This site asked a binder to cover exposed hydrophobic side chains on a set of β-strands while accommodating the glutamates and arginines among them and the polar loops alongside. The target was an acyl-CoA thioesterase-like N-terminal HotDog domain-containing protein from Pseudomonadota, and the binder was a 121-residue nanobody. All structures and binding outcomes here were computed, not measured by experiment.

Target sequence: MNTTSLALFIEQSPYALNYGTEILSAEEYVECVTQWREIFTGNPLLRAWHGGIVSGVLELTGTLAAIRAANNQNCGLISINTSYLRPTSGDKAMFSRANIVRSGKQIQTINAVAWQNSLEEPTAIASLTFVNAR

Starting nanobody: QVQLVESGGGLVQAGGSLRLSCAASGFTGRIERMAWYRQAPGKEREWVAAINVDDGSTRYADSVKGRFTISRDNAKNTVYLQMNSLKPEDTAVYYCNVITADDKDDRDSYWGQGTQVTVSA

Here is the predicted structure of the unmutated complex.
Amino acid sequence: MNTTSLALFIEQSPYALNYGTEILSAEEYVECVTQWREIFTGNPLLRAWHGGIVSGVLELTGTLAAIRAANNQNCGLISINTSYLRPTSGDKAMFSRANIVRSGKQIQTINAVAWQNSLEEPTAIASLTFVNAR
Amino acid sequence: QVQLVESGGGLVQAGGSLRLSCAASGFTGRIERMAWYRQAPGKEREWVAAINVDDGSTRYADSVKGRFTISRDNAKNTVYLQMNSLKPEDTAVYYCNVITADDKDDRDSYWGQGTQVTVSA
């Protein structure tokens, strides 16, 4: 499934459109960017992204990776485990990447990462498990 | 060092047209995506249109589909926004946004200073 098909999935999903997340690449990994908006503020004193928004963007990025790998939009999220490593700074874009860890007949395991400056300094990581629909 | 310069804004009557341009210079690495956003008074900045450099694919916000066209001059690293059938609701500061990648796959996002578009009834 190519970048155009994944973009159509975003356009048809109110949840995905609400973040404003855009696909940068869908070759070996799915990579995305999400621009800062004031409504994403989690801690106004730190001016940092709300953790729920960060995890939601990681879920979306992981969903795109799952759909691409299965070539099937009918993938269901079973679990997401998000670890917050550093504050995701406000007023800066957040980049995300997701890759398949294991792709079985019914179950896919996906890792996702969020960063702002460098992939070597991620702000959050997530482990996701999807079930493929028949 | 890194510079994004928007131009082409102005005052126009409803139904009219404007063409915005954004010239990008001073980047290290390569440009992956160029986009237009806009911010009306008292509202959040919103995405308008984007073009991916690799495959030339374009996307548009529903509110501008069929009226606006994003395009790019590869030789000059310049992105354009042709705005036709303008409405008072299109009044906003329009911002250029550029996403770059370096040889380590690190990404950066850059913004221009913005250009004012005012559409009078």

Residues are numbered sequentially along each chain, not by an antibody scheme. The target's strands presented L24, V33, F95 and W115 together with the charged E22, E31 and R97, and its loops contributed Q35, R37, N117, S118 and L119. Each step mutated the best nanobody so far, called the parent sequence, and was compared with it.

## Step 1: D105G

D105G, in CDR3, came out far ahead in the prediction and became the parent sequence. The aspartate had formed a salt bridge with target R97, whereas the glycine only grazed target W115 and L119. Binder N52 gained a hydrogen bond to the backbone of target L24, and binder R107 settled against target E31, while binder R59 and I99 lost contact with target E11 and V33, respectively. Glycine's backbone freedom may have let the loop sit better.

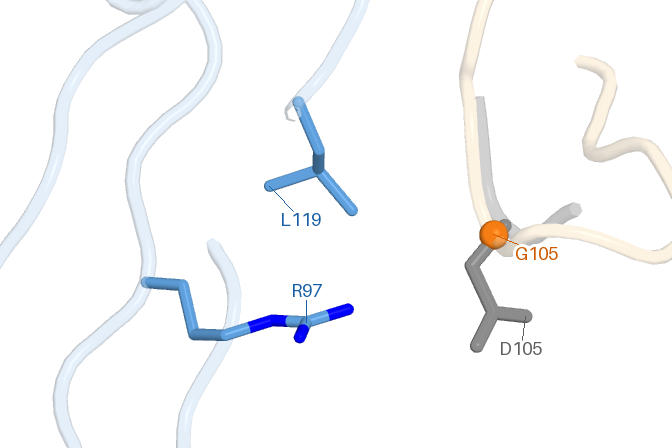
D105G near target R97 and L119, with the old side chain in gray, the new residue in orange and target residues in blue. Each close-up shows one of several predicted models, with close polar atoms joined by dashes; only those that persist from model to model count as bonds in the text.

## Step 2: R107F

With R107F in CDR3, predicted binding was much weaker. The arginine had lain against target L24, E31 and F95 and paired with the charge of E31, despite the nearby positive target R97. The variant could not be placed reliably. A phenyl ring could suit the hydrophobic neighbours but cannot form a salt bridge, which may explain the loss.

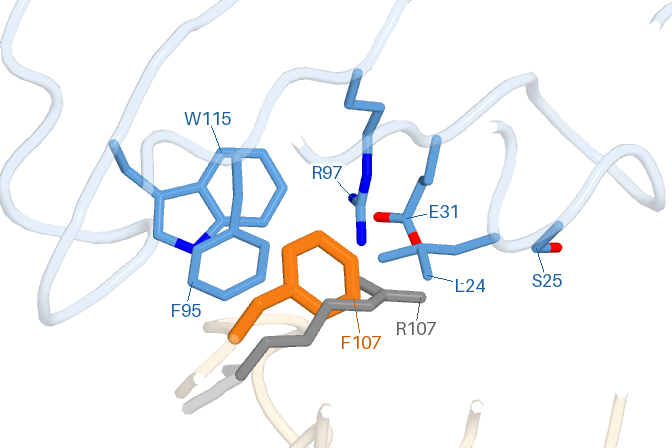
R107F laid onto the parent's pose, with target L24, S25, E31, F95, R97 and W115.

## Step 3: R33Q/D106N

R33Q/D106N came out about level with the parent sequence and was not kept. In CDR1, Q33 still touched target L24 but lacked the arginine's salt bridge to target E22. In CDR3, N106 stayed against target S118 and bonded to the L119 backbone, but lost the hydrogen bond to S118. Elsewhere, binder W47 met target E22, and binder N52 switched its hydrogen bond from the backbone of target L24 to that of I23.

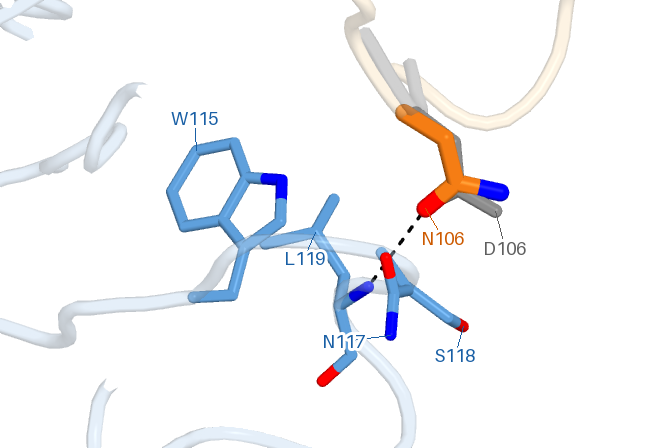
D106N with target W115, N117, S118 and L119.

## Step 4: N97Q/R107V

The CDR3 double mutant N97Q/R107V was expected to be a much weaker binder, and its position on the target was uncertain. Binder N97 had hydrogen-bonded to target Q35, an arrangement that a longer amide might disturb. Valine lacked both the reach and the charge with which binder R107 had engaged target E31. Either mutation could have been responsible.

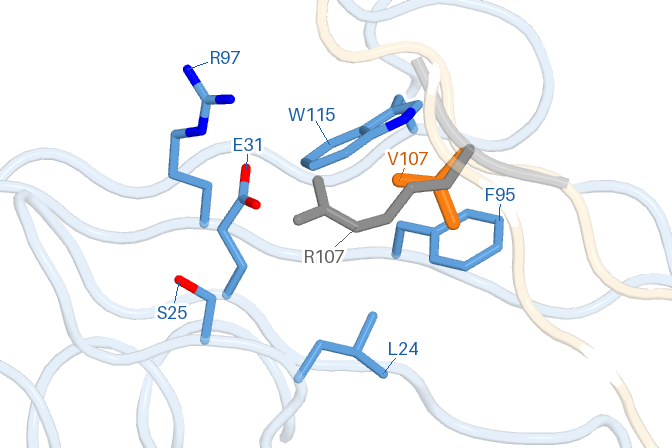
R107V laid onto the parent's pose, among target L24, S25, E31, F95, R97 and W115.

## Step 5: D106G

D106G fell far behind in the prediction. The aspartate had hydrogen-bonded to target S118 and the L119 backbone, but glycine made no lasting contact. Binder N52 also lost its bond to target L24, and binder R59 its salt bridge with target E22. Unlike its neighbour at 105, this side chain appeared to anchor CDR3.

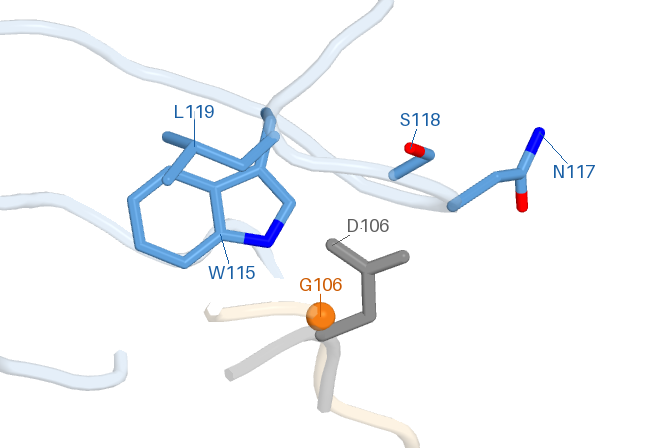
D106G beside target W115, N117, S118 and L119.

## Step 6: D106N

On its own, D106N gave weaker predicted binding. The amide still rested on target S118 and bonded to the L119 backbone, but the S118 hydrogen bond disappeared, as did the bond from binder N52 to target L24. A carboxylate is the stronger acceptor and probably suited this loop better. The level result in step 3 therefore suggested that R33Q had offset this cost.

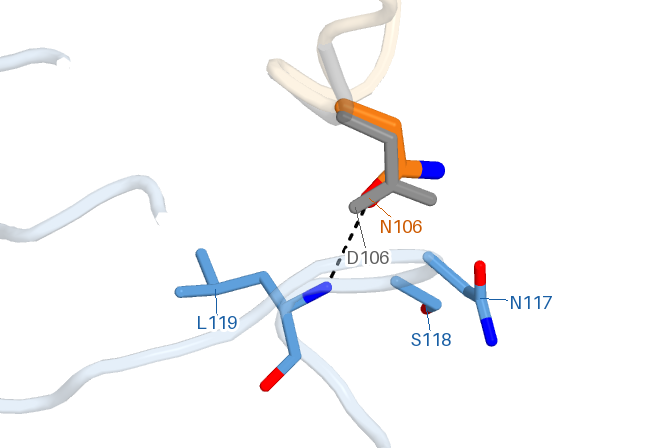
D106N with target N117, S118 and L119.

## Step 7: D106K

Predicted binding was much weaker for D106K, and no dependable complex emerged. Lysine is long and positive, and its side chain cannot accept hydrogen bonds, so it was probably unable to replace the aspartate against target S118 and L119.

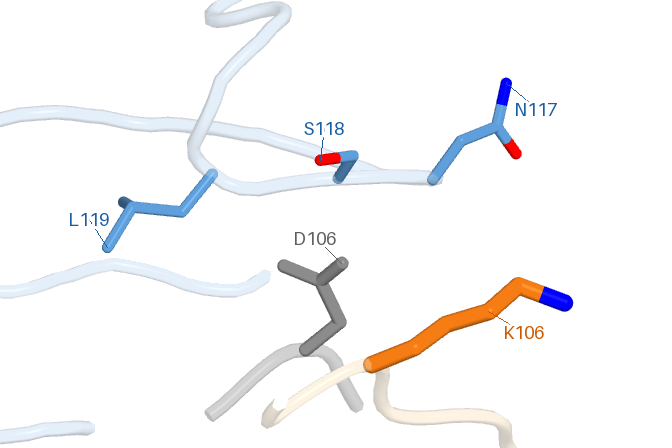
D106K near target N117, S118 and L119.

## Step 8: D106M/D108M

D106M/D108M came out far behind in the prediction, with no well-defined binding mode. Binder D106 had bonded to the target loop, while D108, also in CDR3, had only brushed target F95. Losing the polar group at 106 fitted the earlier results, but the effects of the two methionines could not be separated.

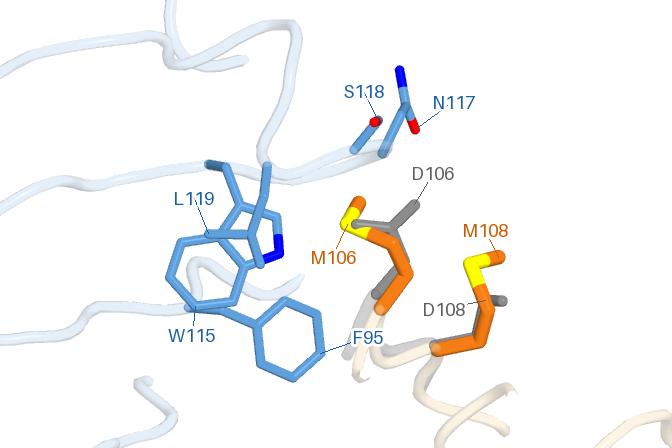
D106M/D108M laid onto the parent's pose, with target F95, W115, N117, S118 and L119.

## Step 9: R33E

R33E was expected to be a much weaker binder. The arginine had covered target E22 and L24 and formed a salt bridge with E22, whereas the variant had no reliable placement. Since neutral glutamine had been tolerated in step 3, repulsion from target E22 seemed a likelier cause than the missing salt bridge alone.

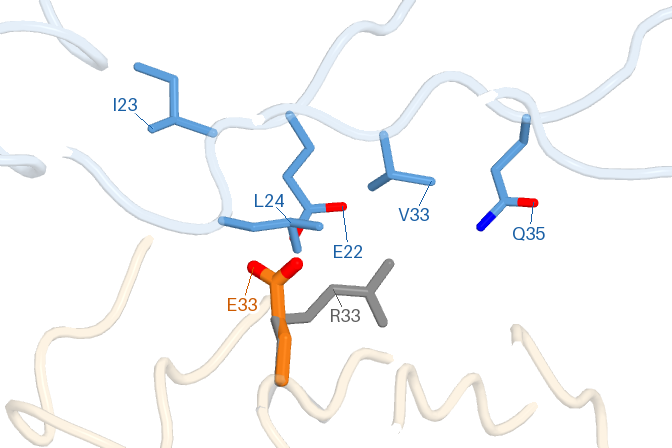
R33E laid onto the parent's pose, beside target E22, I23, L24, V33 and Q35.

## Step 10: D108T/S109H

For D108T/S109H, predicted binding was much weaker. Both CDR3 residues had made only glancing contact, D108 with target F95 and S109 with target Q35, A93 and F95. Those contacts did not explain so large a loss, and the variant's own were too uncertain to read.

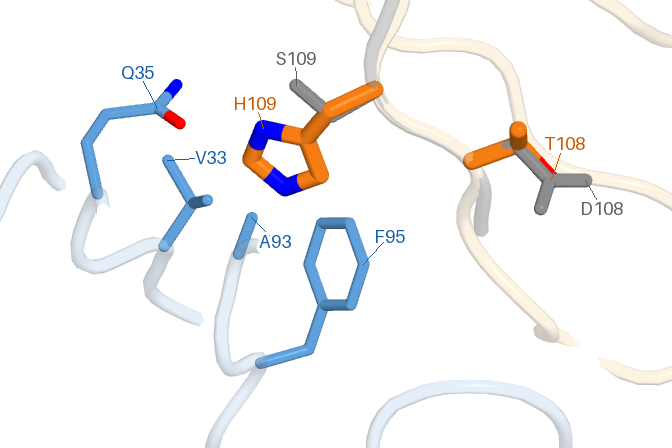
D108T/S109H laid onto the parent's pose, with target V33, Q35, A93 and F95.

## Step 11: R107H/S109W

The prediction put R107H/S109W far behind and left its orientation unresolved. Histidine, shorter and mostly neutral, probably could not maintain the arginine's salt bridge to target E31. Tryptophan may also have crowded target Q35, A93 and F95, which the serine had only skimmed. Neither mutation was tested alone.

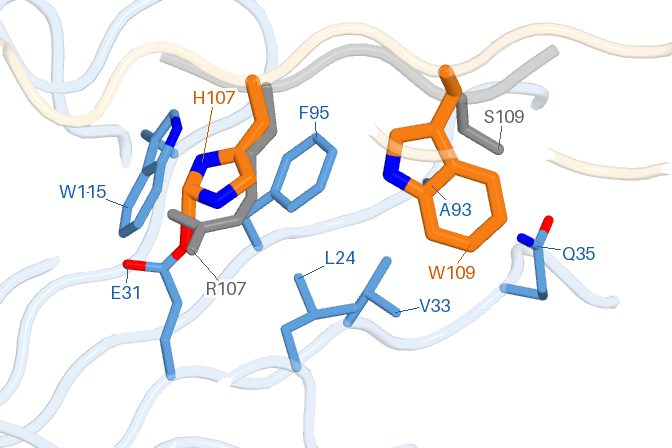
R107H/S109W with target L24, E31, V33, Q35, A93, F95 and W115.

## Step 12: E32R/D106N

E32R/D106N came out ahead in the prediction and became the parent sequence, retaining D105G. In CDR1, E32 had sat near the like charge of target E31, whereas R32 formed a salt bridge with it and lay against target L24.

Binder N106 now only brushed target N117 and S118, and CDR3 held on differently. The backbone of binder G105 hydrogen-bonded to target W115. Binder R107 traded its packing against target L24 and E31 for W115 and made a backbone-to-backbone hydrogen bond with target N117. Because D106N alone had fallen behind, the gain pointed to E32R, probably through turning repulsion into attraction.

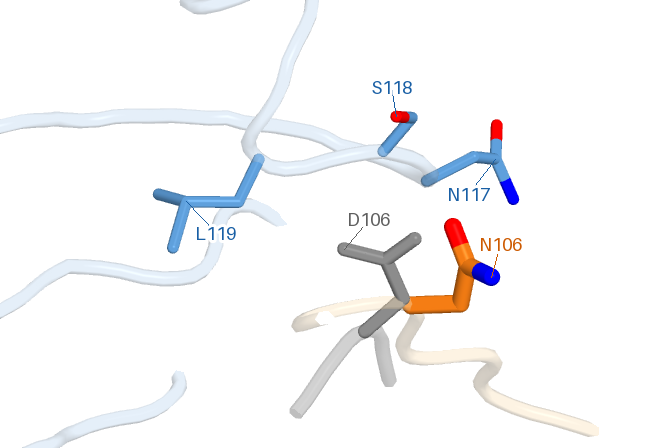
D106N alongside target N117, S118 and L119.

## Step 13: D108R

D108R made predicted binding much weaker. In the new parent sequence, D108 had hydrogen-bonded to target N117. The arginine bonded to that residue's backbone instead, and binder G105 lost its bond to target W115. The larger, oppositely charged side chain may have unsettled CDR3.

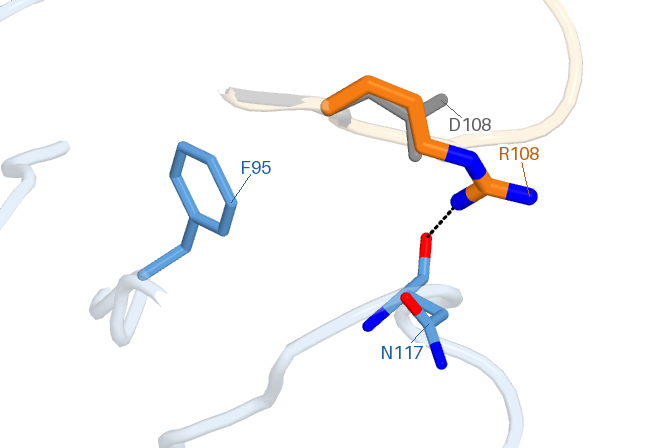
D108R with target F95 and N117.

## Step 14: R33P/D108N

R33P/D108N was expected to be a much weaker binder. N108 kept the hydrogen bond to target N117, while P33 touched target L24 but no longer E22. Binder R32 lost its salt bridge to target E31 and gained a bond to the L24 backbone. New contacts from binder W47 to target E22 and binder I99 to target V33 did not compensate. Proline may have distorted CDR1, although the lost charge at 108 could also have mattered.

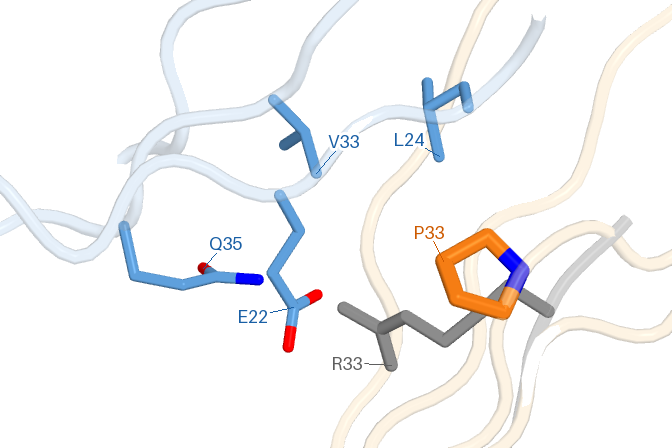
R33P with target E22, L24, V33 and Q35.

## Step 15: R32D/D108R

R32D/D108R came out far behind in the prediction. D32 kept neither of the arginine's contacts with target L24 and E31. R108 again bonded to the backbone of target N117, and binder G105 and R107 lost their hold on target W115. D108R alone had already been very costly, so the share due to R32D remained unclear.

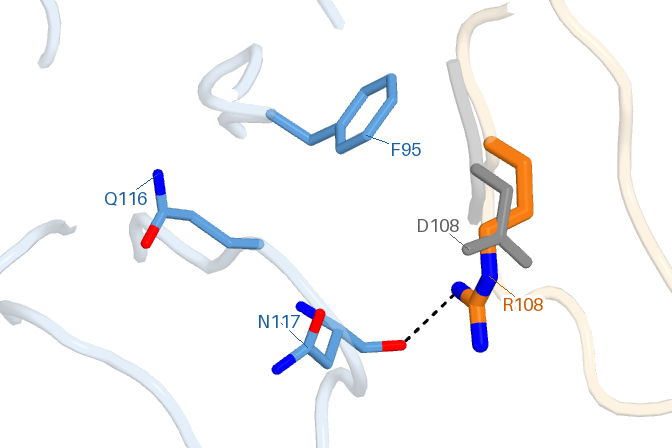
D108R with target F95, Q116 and N117.

## What the predictions favored

The best design came from step 12 and carried E32R/D105G/D106N. Its predicted binding was much stronger than that of the starting nanobody, and its interface was modelled with confidence.

Final sequence: QVQLVESGGGLVQAGGSLRLSCAASGFTGRIRRMAWYRQAPGKEREWVAAINVDDGSTRYADSVKGRFTISRDNAKNTVYLQMNSLKPEDTAVYYCNVITADDKGNRDSYWGQGTQVTVSA

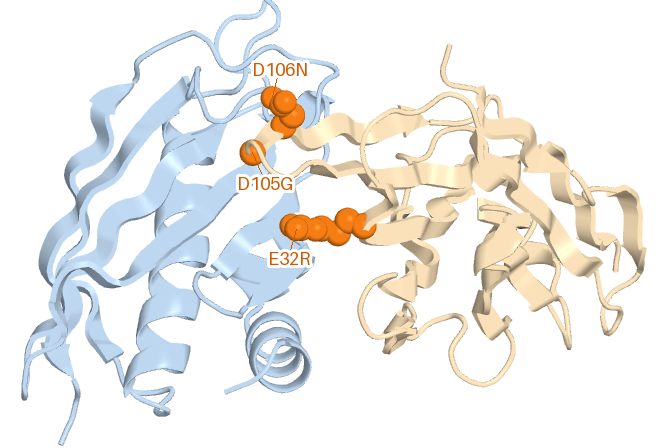
The whole final complex, with the target in pale blue, the binder in pale orange and the side chains that differ from the start as orange spheres.

The predictions favored arginines at binder positions 32 and 107, where long side chains could pair with target E31 while covering target L24, F95 and W115. Binder R33 did similar work at target E22 and L24, although glutamine was tolerated alongside D106N. In CDR3, they favored glycine at 105, a small polar residue at 106 and aspartate at 108, facing target N117. Aspartate beat asparagine at 106 in the direct comparison and was never tried with R32.

Around these positions, binder Y37, N97 and W111 met target Q35, binder I99 lay against target F95, and binder N52 bonded to the target L24 backbone. Binder E44 and R59 paired with target R37 and E11, respectively.

The predictions disfavored acidic residues at binder 32 or 33, phenylalanine at 107, glycine or lysine at 106, and arginine at 108. Proline at 33, bulky residues at 109 and the other replacements at 106 to 108 also looked best avoided, though they were tested only in pairs.